Reading a nanobody interface on a thioesterase, one design at a time

The target is a thioesterase from Oceanospirillales, an enzyme that cleaves thioester bonds, and the chain shown may be one domain of it: MQNHEIDHYGHVNNGVYLDWLQQTGWAHVCQLGLSLELYQQLDRALVVHRHELDYLAPAYKDDALVMATWLVKFDRLSVFRCFQLQRLSDRKTLFRAYSHYVCTRMSNGKACRLPQEFLAAYRQASEV
The binder is a nanobody, and this is its starting sequence: EVQLVESGGGLVQAGGSLRLSCVASGIRMLAGAIAWYRQPPGNERDWVATIVFEEIYYADSVKGRFTVSRDNAKNTLYLQMNSLEPEDTATYYCWDLRRKIWGQGTLVTVSS

Here is the predicted structure of the unmutated complex.
């Protein structure tokens, strides 16, 4: 945890959680085999349409924290994802998010259908 | 039904090694955030280690001695425990962070 991530009162800055959830979501799709190269090859991006963020309790410097993420649902254009940030010492949920992504073409930014490669990975990730 | 089942516990002498397994059913370990906790006799459950995708985090008390690994084909999380000390005596549990589910636990006893 870097010093610019800590606010004046010694709390983790609330803005940092958005950065962390983006990193966590990317780590998940990479684990599913959806590399940046594949996104570029298929001319696709997932663009954030909406984040719904709940700040449930503060996190402090030196807290051991883990962000978990999973897919909730998806259709031809959209992917919906949940996040939870948990403190490891007491397993308290400090932050959660519900995020809506829309598939677009990388080249022109217009909405388009999710490619079959993404849908196959998402189906596998959604099994139980 | 989602279940976590730990195994591999037993009696071991100080300095020894032991490998614990946590087998999941009803979930896929690949997509999960799974942790190991331990409960020494008469105490609360303490965090040991957590794996999220490919990132692994350890409590300071076990760094360098314990190693977490995952076998996705067997839907199993492992805890390799080396250089065991009597203070490592505890019941060891898996914890699924998303679903907030514990396994049954497996007892590890480290003797002098």
């Amino acid at each position: 945890m870097q010093n610019h991530e800590i606010d004046h009162y010694g709390h983790v800055n609330n803005g940092v959680y958005l950065d962390w959830l983006q990193q966590t979501g990317w780590a998940h799709v990479c684990q599913l085999g959806l590399s940046l190269e594949l996104y570029q090859q298929l001319d696709r991006a997932l663009v954030v349409h909406r984040h719904e963020l709940d700040y449930l309790a503060p996190a402090y410097k030196d807290d051991a924290l883990v962000m978990a993420t999973w897919l909730v649902k998806f259709d031809r254009l959209s992917v919906f994802r949940c996040f939870q940030l948990q403190r490891l010492s007491d397993r308290k949920t400090l932050f959660r998010a519900y995020s809506h992504y829309v598939c677009t073409r990388m080249s022109n930014g217009k909405a388009c259908r999710l490619p079959q490669e993404f849908l196959a990975a998402y189906r596998q990730a959604s099994e139980v | 039904e989602v279940q976590l089942v730990e195994s591999g516990g037993g009696l071991v002498q100080a300095g020894g090694s032991l490998r614990l397994s946590c087998v999941a059913s009803g979930i896929r370990m690949l997509a999960g955030a799974i942790a190991w906790y331990r409960q020494p006799p008469g105490n609360e459950r303490d965090w040991v280690a957590t794996i999220v995708f490919e990132e692994i985090y350890y409590a300071d008390s076990v760094k360098g001695r314990f190693t977490v690994s995952r076998d996705n084909a067997k839907n199993t999380l492992y805890l390799q425990m080396n250089s065991l000390e009597p203070e490592d005596t505890a019941t060891y549990y898996c914890w699924d962070l998303r679903r907030k589910i514990w396994g049954q636990g497996t007892l590890v006893t480290v003797s002098s």

Residues are numbered straight along each chain, not by an antibody scheme. All structures and effects on binding here are computed from models, and none has been tested in the laboratory.

The site on the target joins two kinds of surface. One is helical, with Gln23, Thr24, Ala27, His28, Gln31 and Leu32, plus Gln124 and Ala125 near the chain's end. The other is a strand surface, where Val66, Ala68 and Trp70 lie near the more polar Gln84, Gln86, Arg91 and Thr93. In the starting model, the binder's CDR1 reaches the target's tail at Glu127. Its CDR2 places Phe53 against target His28, Gln31 and Thr69, and its CDR3 covers the strands with Trp95, Leu97, Arg98 and Lys100. This is the first current lead.

The first design puts valine in place of Ile27 and leucine in place of Phe53. The pair is predicted to be harmless, neither gain nor loss, and the lead stays as it was. Residue 27 only grazes target Val128 either way. Phe53 packs against target His28, Gln31 and Thr69, while Leu53 touches Ala27 and His28. Leucine is also nonpolar, which may be why the swap is tolerated.

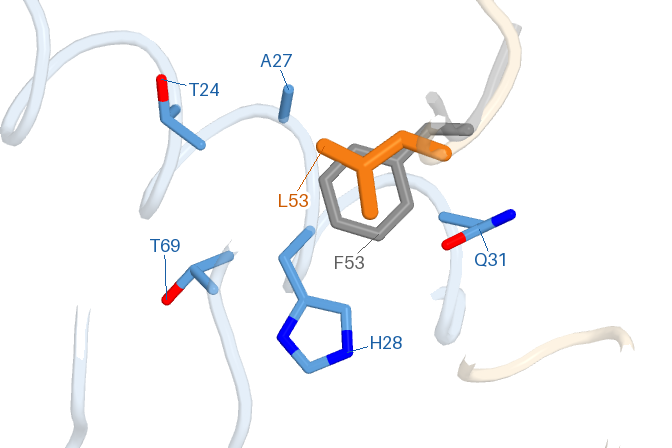
Leucine in place of Phe53, with the old side chain in gray, the new one in orange, and target residues Thr24, Ala27, His28, Gln31 and Thr69 in blue. Only one of the repeated predictions is pictured each time, with dashes for its possible hydrogen bonds; the text goes by what most predictions agree on, which may be fewer bonds.

Next come glycine in place of Phe53, isoleucine in place of Leu97 and lysine in place of Arg98. Together they are predicted to be harmful, and the current lead is kept. Ile97 still packs on target Val66 and Gln86, and Lys98 still lies on Trp70. Gly53, however, has only a faint contact with Gln31. Losing the whole aromatic side chain is the likeliest reason, though the three changes were not separated.

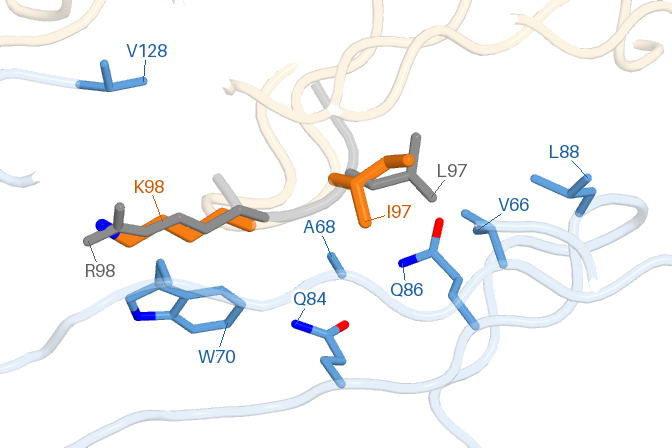
Isoleucine in place of Leu97 and lysine in place of Arg98, with target residues Val66, Ala68, Trp70, Gln84, Gln86, Leu88 and Val128.

The following design carries lysine in place of Leu30, glutamine in place of Gly32 and glycine in place of Val52. The set is predicted to be helpful, and it becomes the current lead. Val52 had packed on target Val66, and Gly52 barely meets Gln31. In exchange, Lys30 lies along Leu32, Ala33 reaches Ala68, and Phe53 adds Thr24 and a hydrogen bond from its own backbone to Gln31. Gln32 touches nothing steadily. The small glycine may make room for its neighbors, but no single substitution can claim the gain.

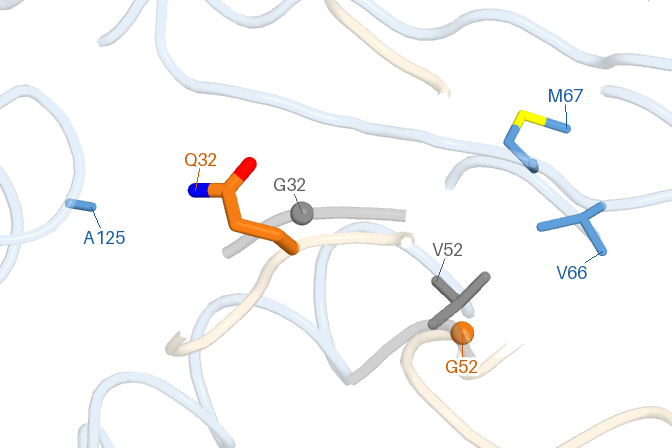
Glycine in place of Val52 and glutamine in place of Gly32, with target residues Val66, Met67 and Ala125.

On that lead, tryptophan goes in place of Phe53 and lysine in place of Arg98. This pair is predicted to be strongly harmful, so neither is carried forward. Phe53 had packed on target Thr24, Ala27, His28, Gln31, Ala68 and Thr69; Trp53 keeps only His28, Gln31 and Thr69, plus the backbone hydrogen bond to Gln31. Lys98 still packs on Trp70. Tryptophan's extra bulk may fit this spot poorly.

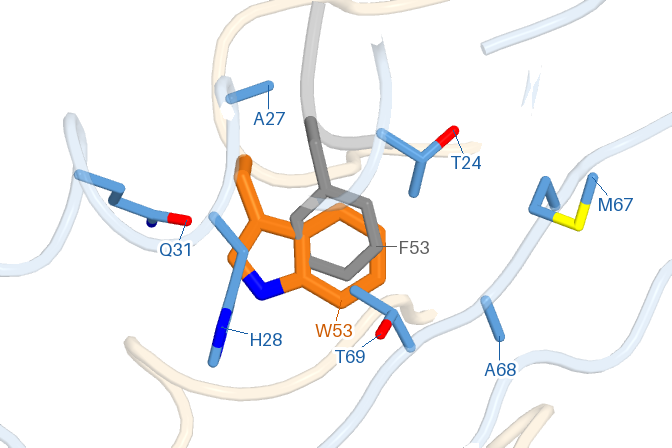
Tryptophan in place of Phe53, with target residues Thr24, Ala27, His28, Gln31, Met67, Ala68 and Thr69.

Now glycine replaces Leu97 and arginine replaces Lys100. The result is predicted to be strongly harmful, and the current lead stands. Leu97 had packed on target Val66 and Gln86, with a backbone hydrogen bond to Gln86, and Lys100 had hydrogen-bonded to Thr93. The model of the variant is too uncertain to read new contacts from. Glycine has no side chain to cover Val66, which probably contributes.

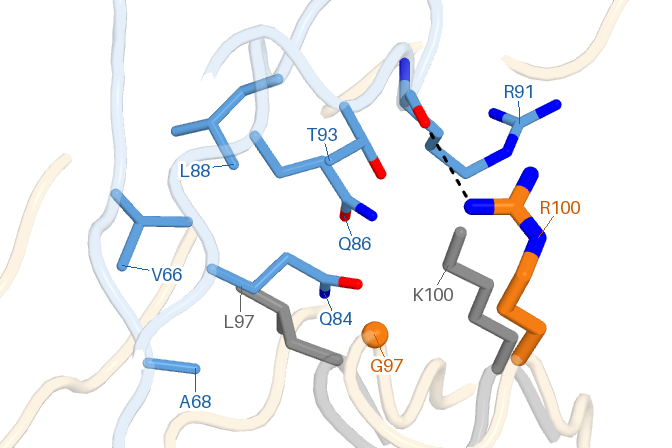
Glycine in place of Leu97 and arginine in place of Lys100, with target residues Val66, Ala68, Gln84, Gln86, Leu88, Arg91 and Thr93.

A triple design has leucine in place of Ile27, tryptophan in place of Phe53 and aspartate in place of Leu97. It is predicted to be strongly harmful, and the lead does not change. Again the binder cannot be placed reliably. Ile27 had little contact to lose, whereas Phe53 and Leu97 both had plenty. A negative charge beside target Val66 is a plausible part of the problem.

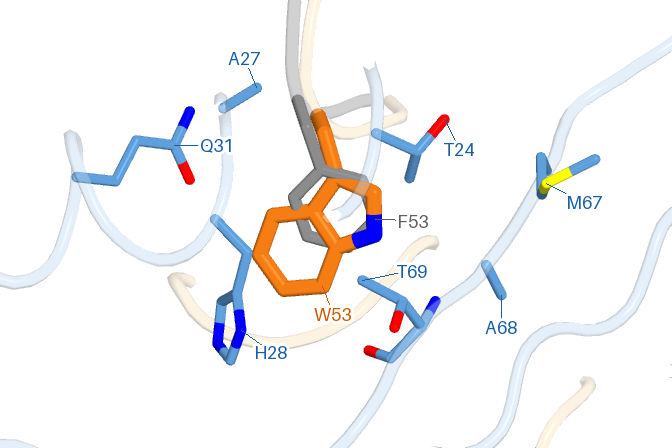
Tryptophan in place of Phe53, with target residues Thr24, Ala27, His28, Gln31, Met67, Ala68 and Thr69.

Isoleucine in place of Phe53, asparagine in place of Arg98 and glutamine in place of Lys100 form the next design. It is predicted to be harmful, and the current lead remains. Ile53 holds target Thr24, Ala27, His28 and Thr69 but lets go of Gln31 and Ala68, though its backbone still bonds to Gln31. Asn98 stays on Trp70, Gln100 bonds to both Gln84 and Thr93, and Ile27 gains Glu127. Isoleucine's smaller, non-aromatic surface may account for some of the loss; the added contacts do not make up for it.

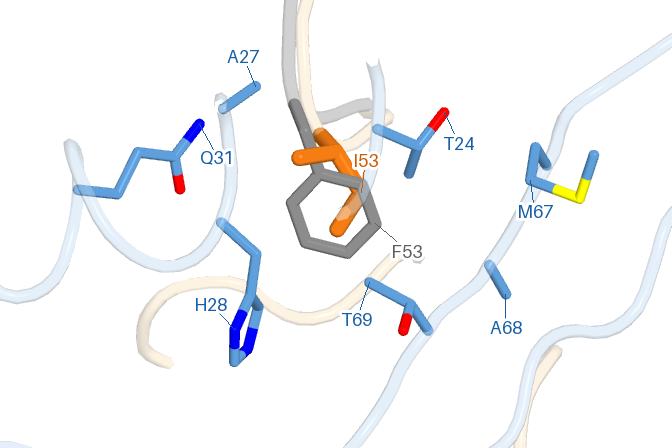
Isoleucine in place of Phe53, with target residues Thr24, Ala27, His28, Gln31, Met67, Ala68 and Thr69.

Threonine then goes in place of both Ala31 and Trp95. The double substitution is predicted to be strongly harmful and is dropped. Ala31 had only light contact with target His28, Gln31 and Leu32, while Trp95 packed on Arg91. No dependable pose emerges for the variant. Threonine is far smaller than tryptophan, so lost cover over Arg91 is a reasonable suspect.

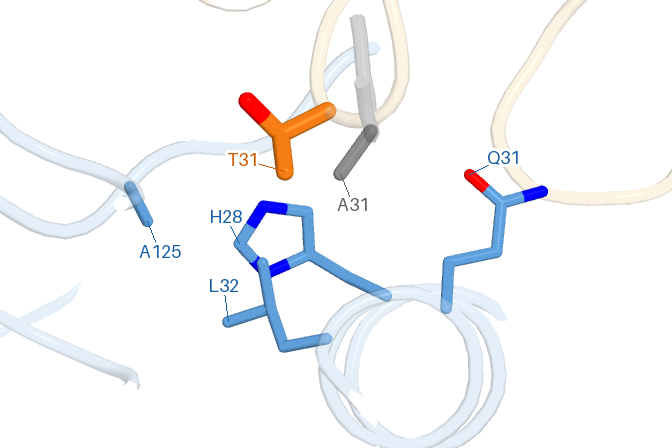
Threonine in place of Ala31, laid onto the earlier design's pose, with target residues His28, Gln31, Leu32 and Ala125.

Lysine in place of Arg28 and phenylalanine in place of Arg98 come together next. They are predicted to be strongly harmful, leaving the lead untouched. Yet Lys28 forms a salt bridge with target Glu127, Phe98 still packs on Trp70, and Leu97 gains Ala68. Ala33 and Phe53 both lose Ala68. These contacts do not explain so large a drop.

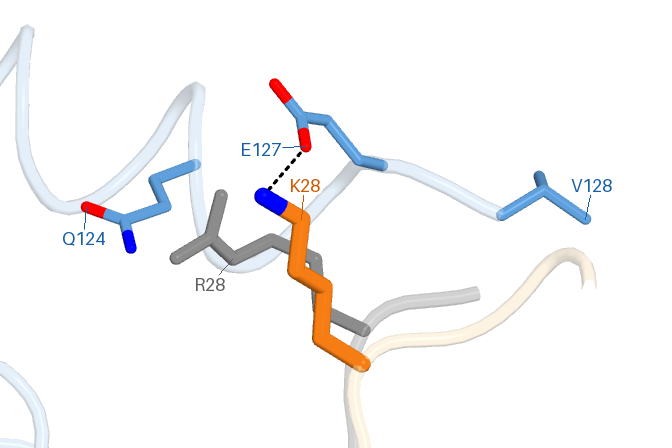
Lysine in place of Arg28, with target residues Gln124, Glu127 and Val128.

Another triple has aspartate in place of Gly52, glutamate in place of Tyr57 and phenylalanine in place of Leu97. It is predicted to be strongly harmful, and the current lead holds. Gly52 had barely met target Gln31, Tyr57 had packed on Val66, and Leu97 had covered Val66 and Gln86. The variant's pose is unreliable. Two new negative charges near a nonpolar valine may well be unwelcome.

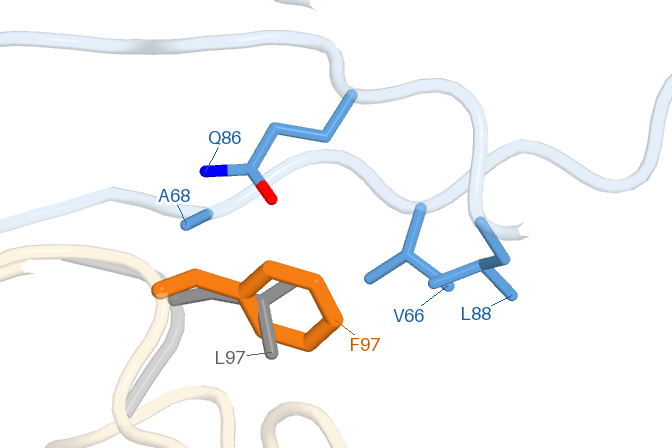
Phenylalanine in place of Leu97, laid onto the earlier design's pose, with target residues Val66, Ala68, Gln86 and Leu88.

Arginine now takes the place of both Ala31 and Phe53. This is predicted to be strongly harmful, and neither arginine is kept. Phe53 was the broad contact, spanning target Thr24 to Thr69, and Ala31 the light one. No trustworthy placement results. Two long, charged side chains probably suit this tightly covered helix face badly.

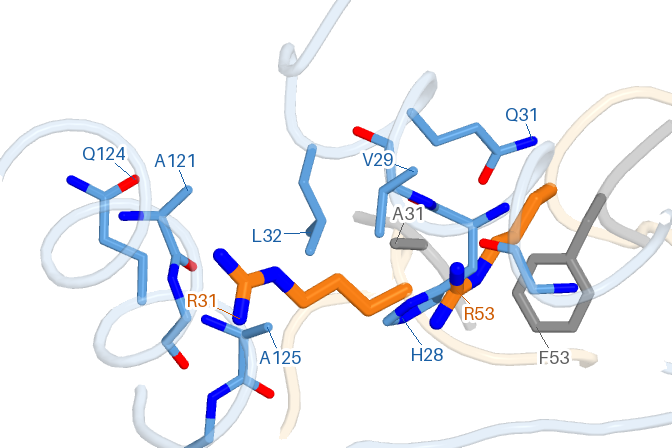
Arginine in place of Phe53 and of Ala31, laid onto the earlier design's pose, with target residues Gly25, His28, Val29, Gln31, Leu32, Ala121, Tyr122, Gln124, Ala125 and Ser126.

Leucine in place of Ala31 is paired with valine in place of Leu97. The pair is predicted to be helpful, and this design becomes the current lead. Leu31 packs on target Gln31, Leu32 and Ala125, where alanine made only light contact. Val97 keeps Val66, Gln86 and the backbone hydrogen bond to Gln86, and adds Ala68. Arg28 gains a hydrogen bond to Gln124, and Lys30 one to the backbone of Gln31, while Phe53 loses Gln31 and Tyr57 loses Val66. More nonpolar contact at both positions may explain the gain, but their shares are unknown.

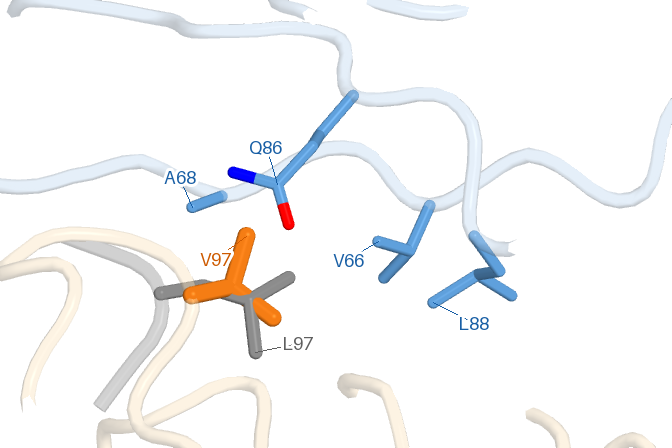
Valine in place of Leu97, with target residues Val66, Ala68, Gln86 and Leu88.

To this lead are added valine in place of Glu54 and glutamine in place of Tyr57. Both together are predicted to be helpful, and they are carried forward in a new current lead. Glu54 had packed on target Ala27; Val54 packs on Gln23 instead. Tyr57 had no steady contact, whereas the side chain of Gln57 hydrogen-bonds to the backbone of Leu65. Phe53 gives up Ala27. The new polar contact is a likely contributor, though the pair was not split.

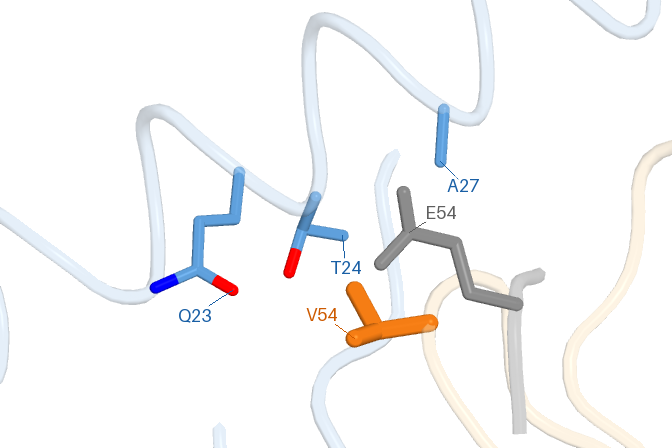
Valine in place of Glu54, with target residues Gln23, Thr24 and Ala27.

Leucine in place of Ile27 and aspartate in place of Leu31 follow. They are predicted to be harmless, with no real change, so the lead stays. Leu27 has no steady contact. Asp31 gives up target Gln31 and Leu32, keeps Ala125 and hydrogen-bonds to His28. Arg28 now bonds to the backbone of Gln124, and Val97 loses its backbone bond to Gln86. The polar contact with His28 perhaps offsets the lost packing.

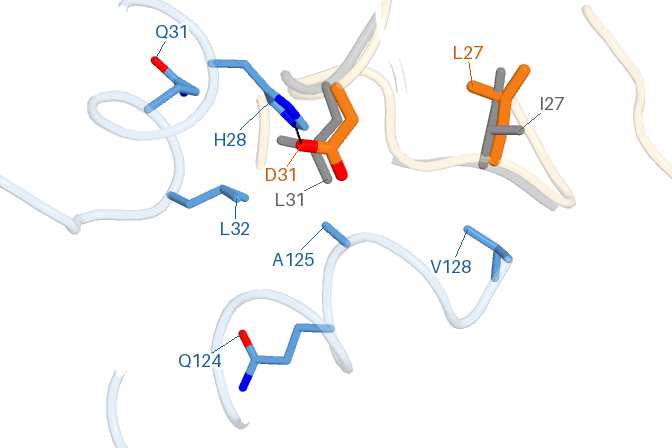
Aspartate in place of Leu31 and leucine in place of Ile27, with target residues His28, Gln31, Leu32, Gln124, Ala125 and Val128.

Aspartate in place of Phe53 is joined by serine in place of Trp95. The combination is predicted to be harmful and is not adopted. Asp53 keeps target Thr24 and His28 but loses Ala68 and Thr69. Ser95 hydrogen-bonds to Arg91, whereas Trp95 had bonded to Gln86 and packed on Gln86 and Arg91. Val54 gains Thr24, and Asp96 and Lys100 gain hydrogen bonds to Arg91. Even so, two aromatic surfaces are gone, and that loss probably outweighs the new polar contacts.

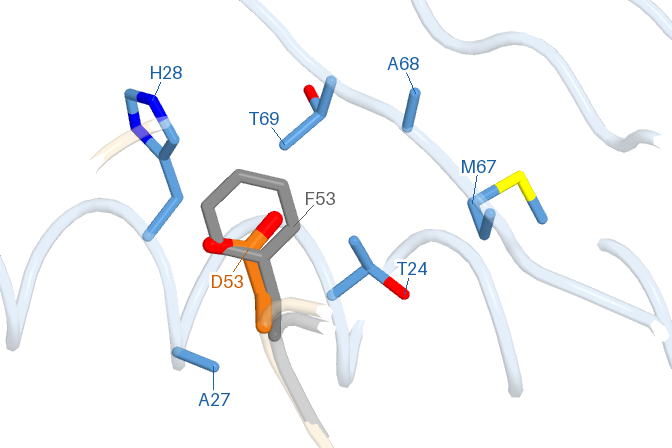
Aspartate in place of Phe53, with target residues Thr24, Ala27, His28, Met67, Ala68 and Thr69.

Lysine in place of Gln57 comes with arginine in place of Val97. The two are predicted to be strongly harmful, and the current lead is retained. Lys57 keeps the hydrogen bond to the backbone of target Leu65. Arg97 bonds to Gln84 and Thr93 and still packs on Gln86, but it leaves Val66 and Ala68 and loses the backbone bond to Gln86. Trp95 also loses its bond to Gln86. Placing a charge where a nonpolar side chain had sat is the likelier fault.

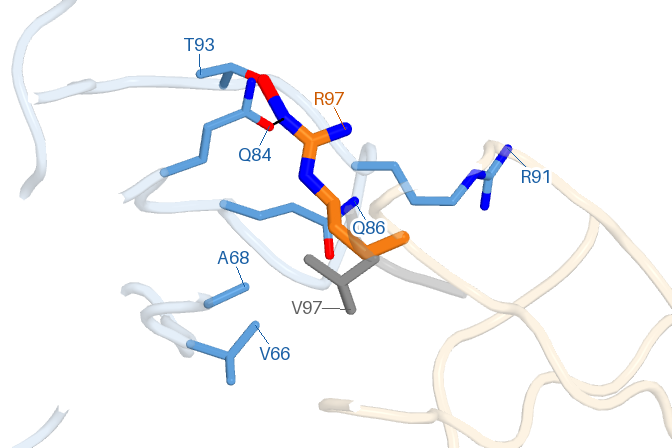
Arginine in place of Val97, with target residues Val66, Ala68, Gln84, Gln86, Arg91 and Thr93.

Leucine in place of Ala33, phenylalanine in place of Val97 and lysine in place of Arg98 make up one more design. It is predicted to be harmful, and the lead is unchanged. Leu33 adds target Val66 to Ala68, Phe97 trades Ala68 for Leu88, and Lys98 stays on Trp70. Elsewhere, Arg28 loses packing on Gln124, Leu31 on Gln31, and Thr50 on Val66. The larger side chains may crowd the neighboring contacts.

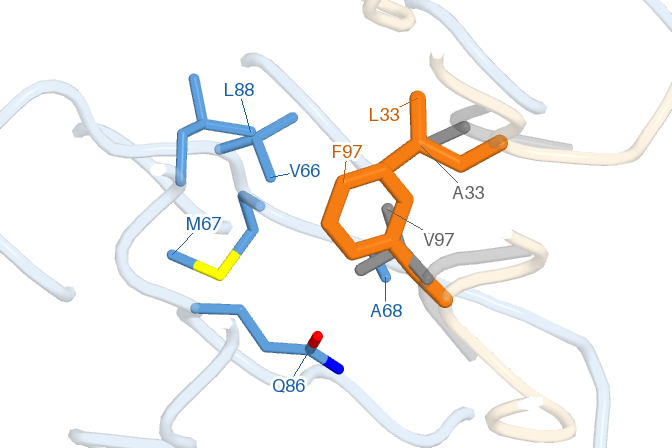
Phenylalanine in place of Val97 and leucine in place of Ala33, with target residues Val66, Met67, Ala68, Gln86 and Leu88.

The best design overall is therefore the one that added Val54 and Gln57, on top of Lys30, Leu31, Gln32, Gly52 and Val97. It is predicted to bind far better than the start, and its sequence is: EVQLVESGGGLVQAGGSLRLSCVASGIRMKLQAIAWYRQPPGNERDWVATIGFVEIQYADSVKGRFTVSRDNAKNTLYLQMNSLEPEDTATYYCWDVRRKIWGQGTLVTVSS

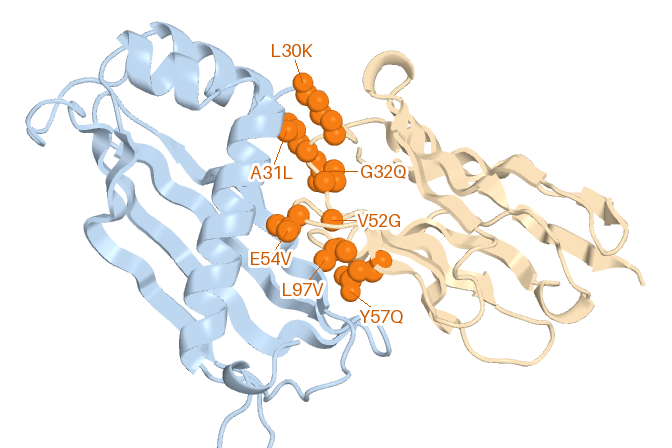
The whole final complex, with the target in pale blue, the binder in pale orange, and the side chains that differ from the start as orange spheres.

So what does this target want from a binder? The predictions favor an aromatic phenylalanine at position 53, against target Thr24, His28, Ala68 and Thr69. Leucine was tolerated in the starting background, but every design with glycine, tryptophan, isoleucine, arginine or aspartate there ranked lower, always alongside other changes. At position 97 they favor a modest nonpolar side chain, with valine in the best design, over target Val66 and Ala68. Glycine, phenylalanine and charged residues all appeared in designs that lost ground.

Trp95 is best left alone beside target Gln86 and Arg91, since both designs that shrank it fell. Arg98 and Lys100 are also safest kept, although no design tested either one by itself. In CDR1, leucine at 31 suits target Leu32 and Ala125, and aspartate seems equally acceptable. Lys30 and Arg28 serve the nearby helical surface, and Ala33 is best kept small. In CDR2, Gly52, Val54 and Gln57 all belong to the best design, with Gln57 reaching the backbone of target Leu65. Position 27 matters little.

The main things to avoid are charge over the nonpolar strand patch, oversized side chains at 53 and 97, and the loss of aromatic cover. Because nearly every design changed several residues at once, these are leanings to test one substitution at a time.